A protein surface made largely of loops poses a particular chemical problem. Its exposed backbone groups and charged side chains are already well served by water, so a binder must replace the hydrogen bonds it displaces while finding what nonpolar surface it can to bury. The target here was a rhodanese-related sulfurtransferase from Pseudomonadota, and the binder a helical miniprotein of 90 residues. All structures and outcomes described here were computed, and none was measured in an assay.

Target sequence: MSLKTLQEIVAETKQSLHCLTPQAASEALEGNSDALVIDVREPGEVADKRPRGTINIPRGVLEMKITDYTMDPDQPIYLHCATGGRAALAAASLEHMGFNSVSIIDCSCDDLITQIGAA

Starting binder sequence: GKLKDAREALKALKKALQKQGAEEFDPKRYKDLKEDIIDYFENAKKKGGEEAEKAKKKILRKMRVILKLYPEDKQKEIEKHIDKLVELLN

Predicted structure:
Amino acid sequence: MSLKTLQEIVAETKQSLHCLTPQAASEALEGNSDALVIDVREPGEVADKRPRGTINIPRGVLEMKITDYTMDPDQPIYLHCATGGRAALAAASLEHMGFNSVSIIDCSCDDLITQIGAA
Amino acid sequence: GKLKDAREALKALKKALQKQGAEEFDPKRYKDLKEDIIDYFENAKKKGGEEAEKAKKKILRKMRVILKLYPEDKQKEIEKHIDKLVELLN
Repeated sequence: MSLKTLQEIVAETKQSLHCLTPQAASEALEGNSDALVIDVREPGEVADKRPRGTINIPRGVLEMKITDYTMDPDQPIYLHCATGGRAALAAASLEHMGFNSVSIIDCSCDDLITQIGAA
Repeated sequence: GKLKDAREALKALKKALQKQGAEEFDPKRYKDLKEDIIDYFENAKKKGGEEAEKAKKKILRKMRVILKLYPEDKQKEIEKHIDKLVELLN
């Protein structure tokens, strides 16, 4: 009996998620300025670079803190991290909580910053 | 009228957003909020019903997202201007 790798569980999780390229995310956000764009990286990662217009809520406390930002199950939420893995796991958790409009931006943080700018 | 008051409150909100954090200030989100508020008073409010309520819900959501870009200790000053706009939307 062996453990599943992180890559395996992320890939499985992404199959049921709304996954966007950084270009598709940028286009969607142009029409959705009411969206929360959540960076689930740790604060030390964020201190160096941050995509413009994002809110940092580290993956480990996301479920505890998200209701400080919204209690609306239809709130558009876009999640990103360094490479997409933490964002995928976070999205699955928010959907389990009952959020109906969750997407991940499935790219590196550098690719996202190239597309939407840095803070 | 209420549109004139809303334009004044939007200018005050912009100044507060810029003062409370240059890095947190998102010109695109502010511009979209401003456009939606102006359109609400010029169009959606007059139509009433579900269209007016849907427009109001989206405006309130945009204001909350803008507010939450700022650290908690900066939010109280911004909220004063948001509250004025909310009052005008009613």

The binder initially met the target mainly through its second and third helices. From helix 2, Arg29 hydrogen-bonded to the backbone of target Ser33, Ala35 and Gly53. From helix 3, Arg61 paired with target Asp34 and Asp72, while Val65 and Leu69 supplied nonpolar contact. Each step altered the best design so far, called the parent sequence.

The first step, lysine 68 to arginine, was predicted to destabilize the complex. In helix 3, Lys68 had hydrogen-bonded to the backbone of target Asp68 and lain against target Tyr69. The variant could not be placed reliably on the target. Arginine keeps the charge, so its broader, flat tip may have been the difficulty.

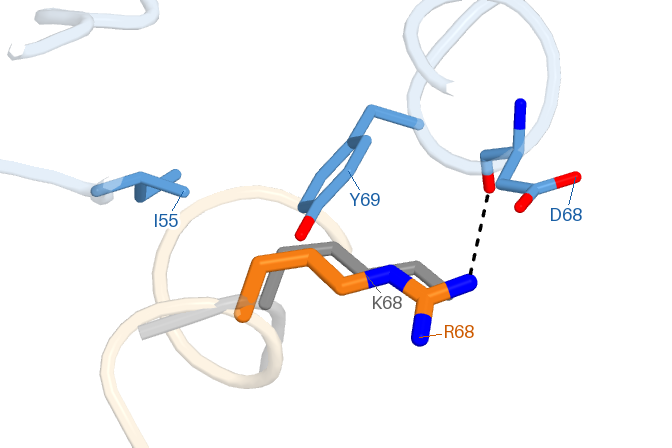
Binder lysine 68 to arginine beside target Ile55, Asp68 and Tyr69, with the old side chain gray, the new one orange and target residues blue. These views use one predicted model apiece and draw its polar contacts as dashes; the text counts only contacts that most of the models share.

Changing both aspartate 26 and leucine 69 to arginine gave a poorer predicted binder. The binder's loop residue Asp26 had formed a salt bridge with target Arg52, and Leu69 had rested on target Gly53 and Ile55. No dependable binding mode emerged. Like charges at the first site or a charge on nonpolar surface at the second could have been responsible.

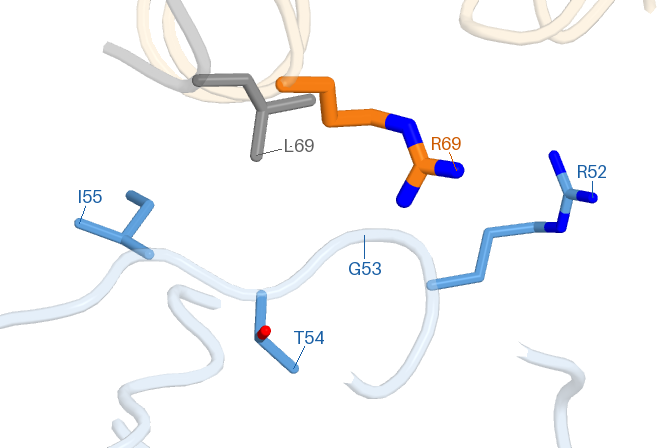
Binder leucine 69 to arginine near target Arg52, Gly53, Thr54 and Ile55.

Leucine 69 to asparagine, made alone, was expected to hurt, and left the binder's placement uncertain. Asparagine is close to leucine in size, but its amide needs hydrogen-bond partners, which the patch at target Gly53 and Ile55 probably did not supply.

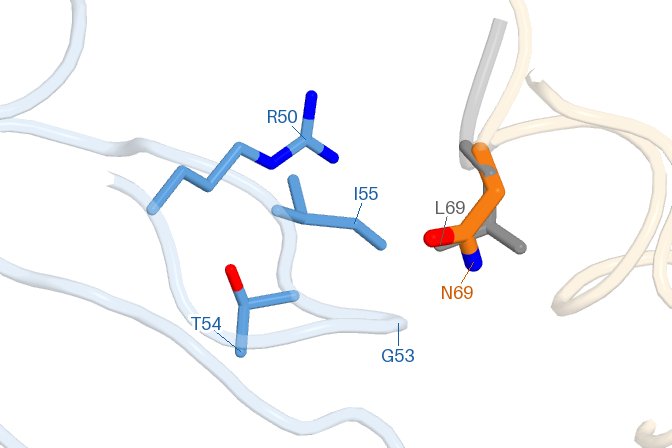
Binder leucine 69 to asparagine near target Gly53, Thr54 and Ile55.

Leucine 69 to glutamate was predicted to be severely damaging, again with no well-defined complex. A carboxylate is even costlier to strip of water than an amide. The replacements together suggested that this binder position needed a hydrophobic side chain.

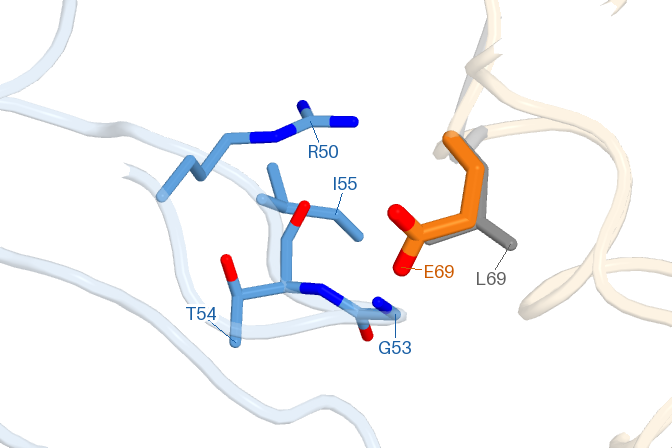
Binder leucine 69 to glutamate, overlaid on the earlier pose, near target Gly53, Thr54 and Ile55.

Arginine 29 to glutamine, combined with arginine 61 to lysine, was predicted to destabilize the complex greatly. The variant had no trustworthy orientation. Glutamine is shorter and has fewer donors to offer the target backbone, while lysine may not have spanned target Asp34 and Asp72 as a guanidinium group did. Their separate costs could not be told apart.

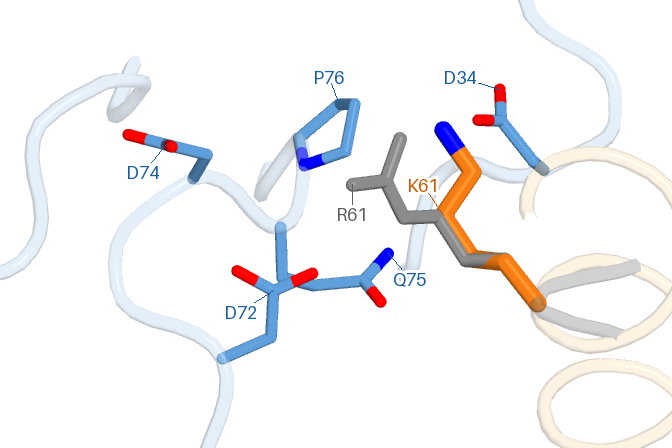
Binder arginine 61 to lysine, overlaid on the earlier pose, near target Asp34, Asp72, Gln75 and Pro76.

Lysine 62 to tyrosine was predicted to be tolerated, with no clear gain, and the parent sequence was retained. The ring lay against target Ser33 and Asp34 as the lysine had, although binder Val65 lost its contact with Asp34. This helix 3 position apparently did not require a positive charge.

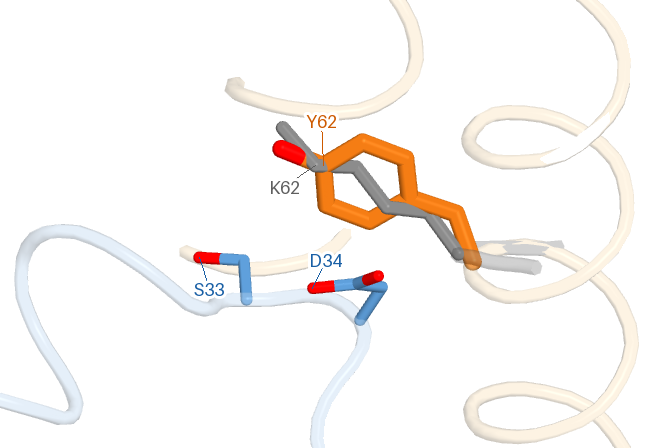
Binder lysine 62 to tyrosine beside target Ser33 and Asp34.

Glutamate 24 to tyrosine with lysine 28 to isoleucine was predicted to stabilize the complex, and both mutations entered the parent sequence. In helix 2, Lys28 had made a salt bridge and a backbone hydrogen bond with target Glu30. Ile28 instead leaned on target Arg52, as binder Asp26 now also did. In the binder's loop, Tyr24 grazed target Arg50 where the glutamate had made no lasting contact, and the backbone of Glu23 gained a hydrogen bond to that arginine. Covering the arginines may have been worth more than an exposed ion pair, though neither mutation could be credited alone.

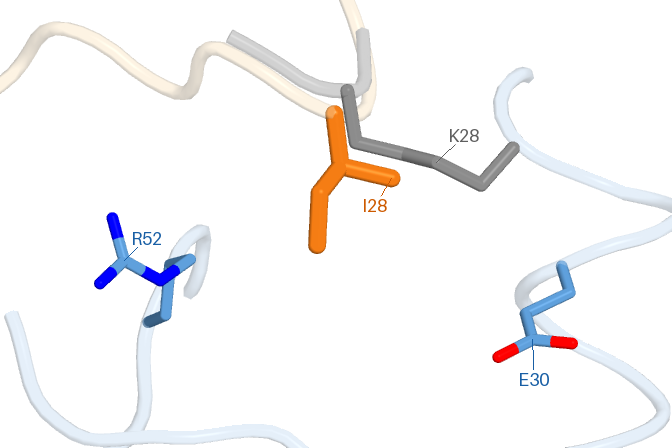
Binder lysine 28 to isoleucine with target Glu30 and Arg52.

The next step, glutamate 23 to asparagine with lysine 62 to arginine, was expected to hurt. Asn23 kept the backbone bond to target Arg50 and touched target Ala119, Arg62 added a salt bridge to target Asp34, and binder Tyr24 settled against Arg50. However, binder Asp26 no longer lay closely against target Arg52, and binder Arg64 lost its hydrogen bond to the backbone of target Tyr69. These losses may have outweighed the gains.

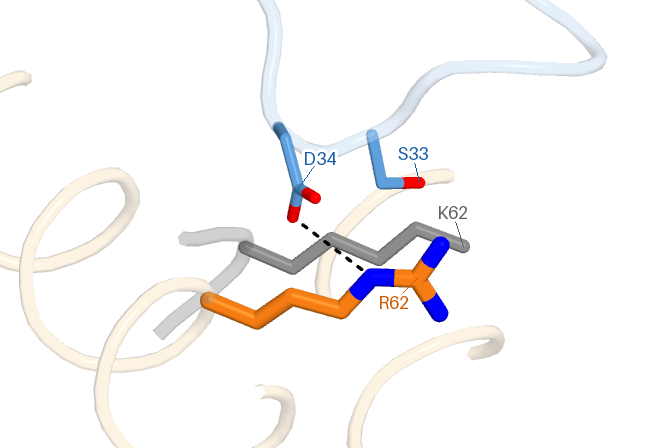
Binder lysine 62 to arginine beside target Ser33 and Asp34.

Arginine 29 to valine with lysine 68 to phenylalanine produced a much poorer predicted binder, whose position on the target was unresolved. Both original side chains had donated hydrogen bonds to the target backbone, and neither replacement could. Carbonyl groups left without partners were a plausible cause.

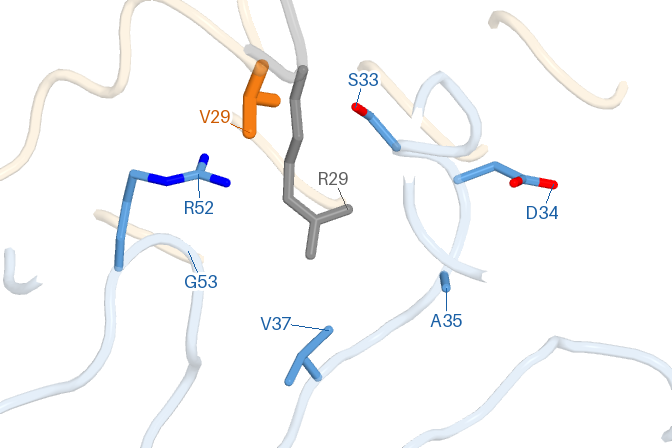
Binder arginine 29 to valine near target Ser33, Ala35 and Gly53.

Lysine 62 to glutamine was predicted to be advantageous and was carried forward. The lysine had by now been touching only target Asp34, whereas Gln62 touched Ser33 as well. Nearby, binder Lys57 formed a salt bridge with target Asp72, and binder Lys58 and Arg61 gained hydrogen bonds to the backbone of target Gly31 and Asp74, respectively. A shorter, neutral residue may have let its basic neighbors settle more favorably.

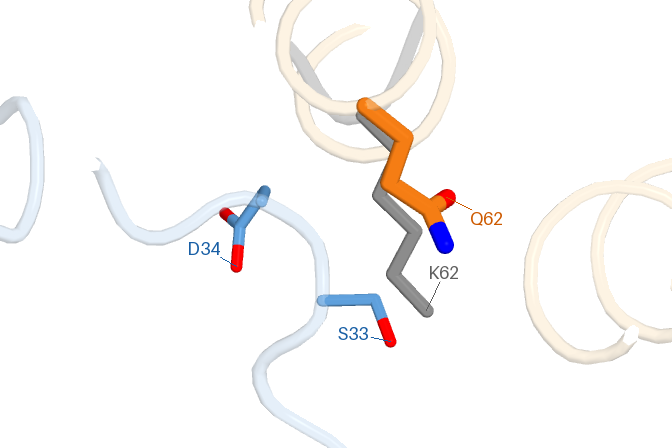
Binder lysine 62 to glutamine beside target Ser33 and Asp34.

Glutamate 23 to glycine with lysine 58 to arginine was predicted to be highly damaging. Gly23 preserved the backbone bond to target Arg50, and Arg58 kept the lysine's contacts with target Gly31 and Asp34 while adding a salt bridge to the latter. The only loss was the bond from binder Arg61 to target Asp74, so the contacts did not explain so large an effect. Glycine may have loosened the binder's loop.

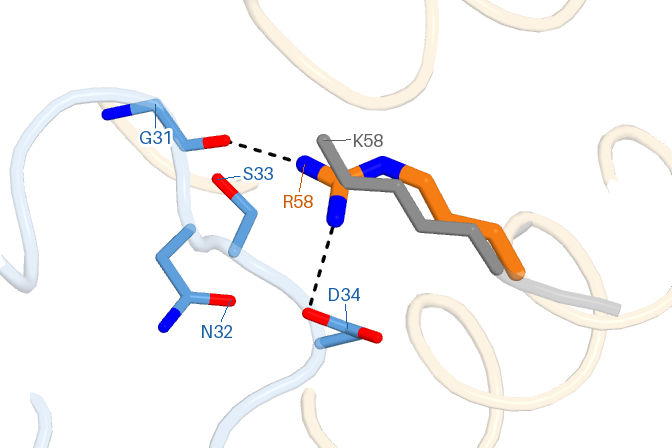
Binder lysine 58 to arginine near target Gly31, Ser33 and Asp34.

Arginine 64 to valine with valine 65 to tyrosine was expected to hurt badly, and no reliable complex was obtained. In helix 3, Arg64 had hydrogen-bonded to the backbone of target Asp68 and Tyr69, which a valine side chain cannot do. Val65 had fitted against target Asp34 and Leu36, where a tyrosine may have been too bulky. Either mutation could have sufficed.

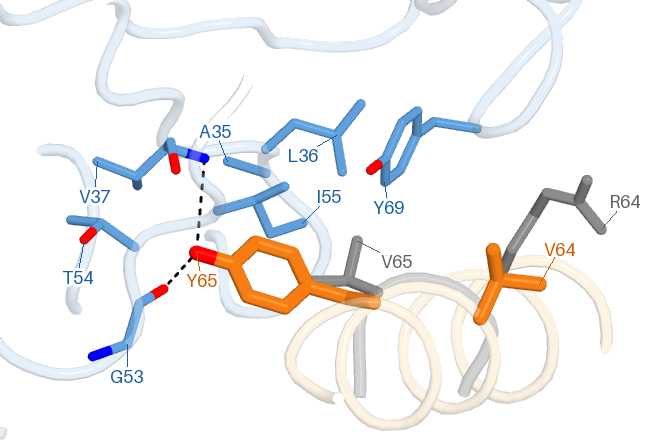
Binder arginine 64 to valine and valine 65 to tyrosine near target Leu36, Ile55 and Tyr69.

Glutamine 62 to alanine with methionine 63 to leucine gave a better predicted binder, which became the parent sequence. Ala62 still touched target Ser33 and Asp34, while residue 63 made no persistent target contact before or after. Binder Asp32 shifted its hydrogen bond from target Ser33 to the backbone of Gly31, and binder Arg29 came to lie against Ser33. Binder Arg61 lost its bond to target Asp74 and its close fit against Asp34, though the salt bridge remained. Alanine and leucine both favor helices, so a steadier helix 3 was one possible explanation.

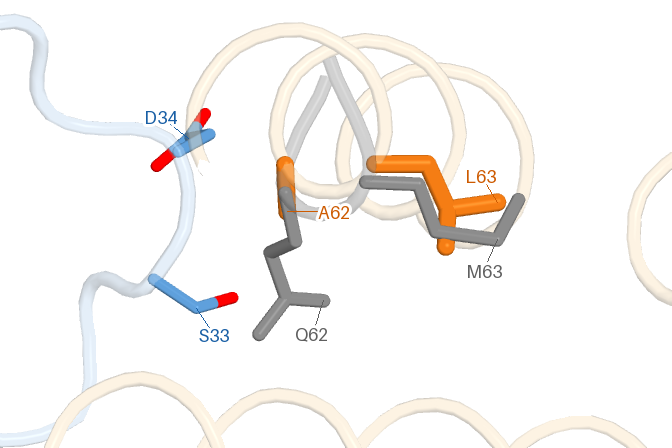
Binder glutamine 62 to alanine and methionine 63 to leucine, with target Ser33 and Asp34.

Aspartate 32 to asparagine with lysine 57 to arginine left predicted binding essentially unchanged, and neither was kept. Lys57 had drifted out of steady contact, whereas Arg57 paired with target Asp72 and Asp74. Asn32 touched target Gly31 and Ser33 but lacked the aspartate's hydrogen bond. Binder Lys58 also lost its bond to Gly31, and binder Asp26 and Arg64 fitted less closely, so gains and losses perhaps canceled.

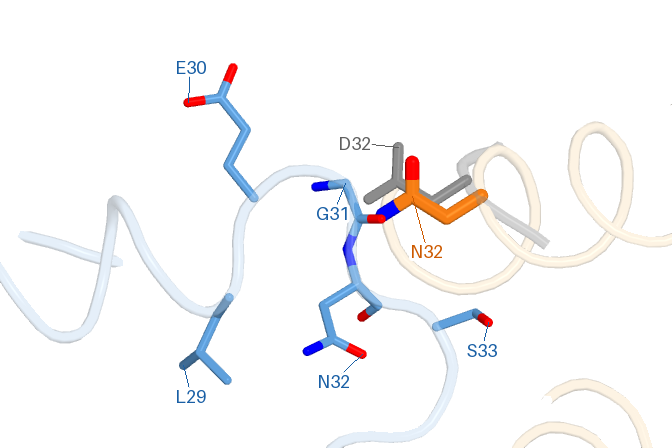
Binder aspartate 32 to asparagine near target Glu30, Gly31 and Ser33.

Lysine 31 to arginine was predicted to be tolerated, without benefit, and was not adopted. From helix 2, the arginine reached target Glu30 to form a salt bridge that the lysine had not made. Binder Asp32 also came near that glutamate, and their repulsion may have offset the attraction.

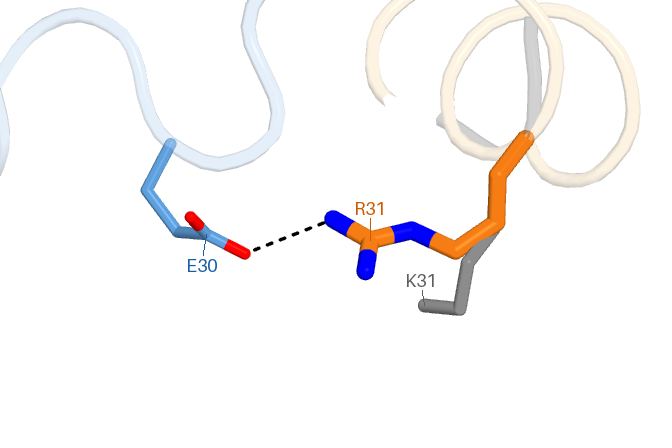
Binder lysine 31 to arginine beside target Glu30.

Tyrosine 24 to phenylalanine with arginine 29 to tyrosine was predicted to destabilize the complex strongly. Tyr29 kept the hydrogen bond to the backbone of target Ala35 but not those to Ser33 and Gly53. Phe24 lost the light contact with target Arg50, binder Glu23 lost its bond to that residue, and binder Asp26 left target Gly53. A lone hydroxyl was probably a poor substitute for a guanidinium group, although the loop mutation may have contributed.

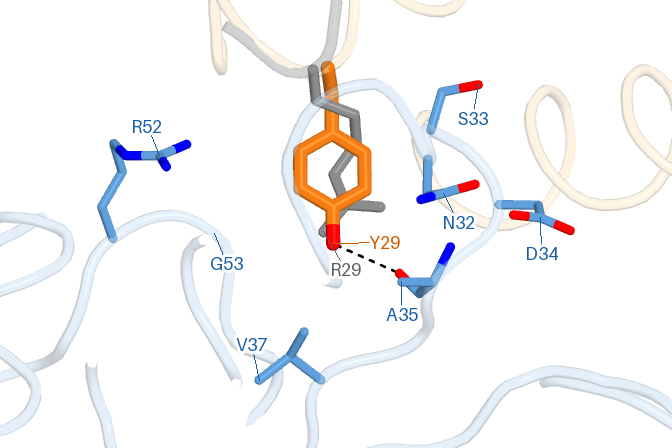
Binder arginine 29 to tyrosine near target Ser33, Ala35 and Gly53.

The best design therefore differed from the start by Tyr24, Ile28, Ala62 and Leu63. It was a far better predicted binder, with a confidently modelled interface.

Final binder sequence: GKLKDAREALKALKKALQKQGAEYFDPIRYKDLKEDIIDYFENAKKKGGEEAEKAKKKILRALRVILKLYPEDKQKEIEKHIDKLVELLN

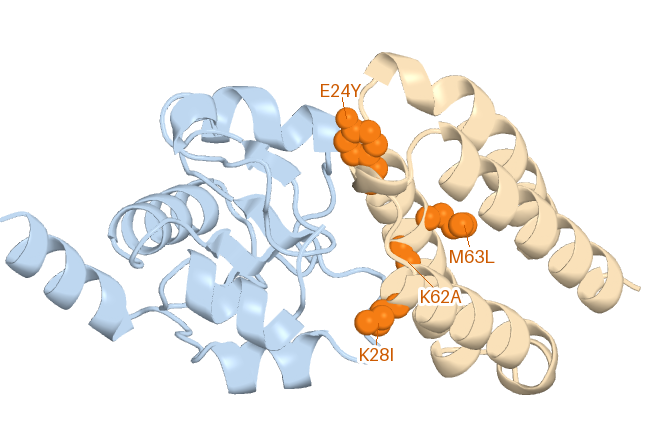
The final complex, with the target pale blue, the binder pale orange and the side chains that differ from the start as orange spheres.

For this target, the predictions favored long, basic side chains directed at exposed backbone: binder Arg29 at target Ser33, Ala35 and Gly53, and binder Arg64 and Lys68 around target Asp68 and Tyr69. Binder Arg61 bridged target Asp34 and Asp72, while binder Asp26 and Ile28 met target Arg52 with an opposite charge and a nonpolar surface. Compact hydrophobic residues suited binder positions 65 and 69, against target Leu36 and the stretch around Gly53, and a small neutral residue suited position 62. Several of these preferences rested on paired mutations and were correspondingly less certain. The predictions argued against polar or charged residues at binder position 69, arginine at 68, and replacing Arg29. They also gave no support to adding salt bridges for their own sake, since none of the variants that introduced a new arginine improved on its parent sequence.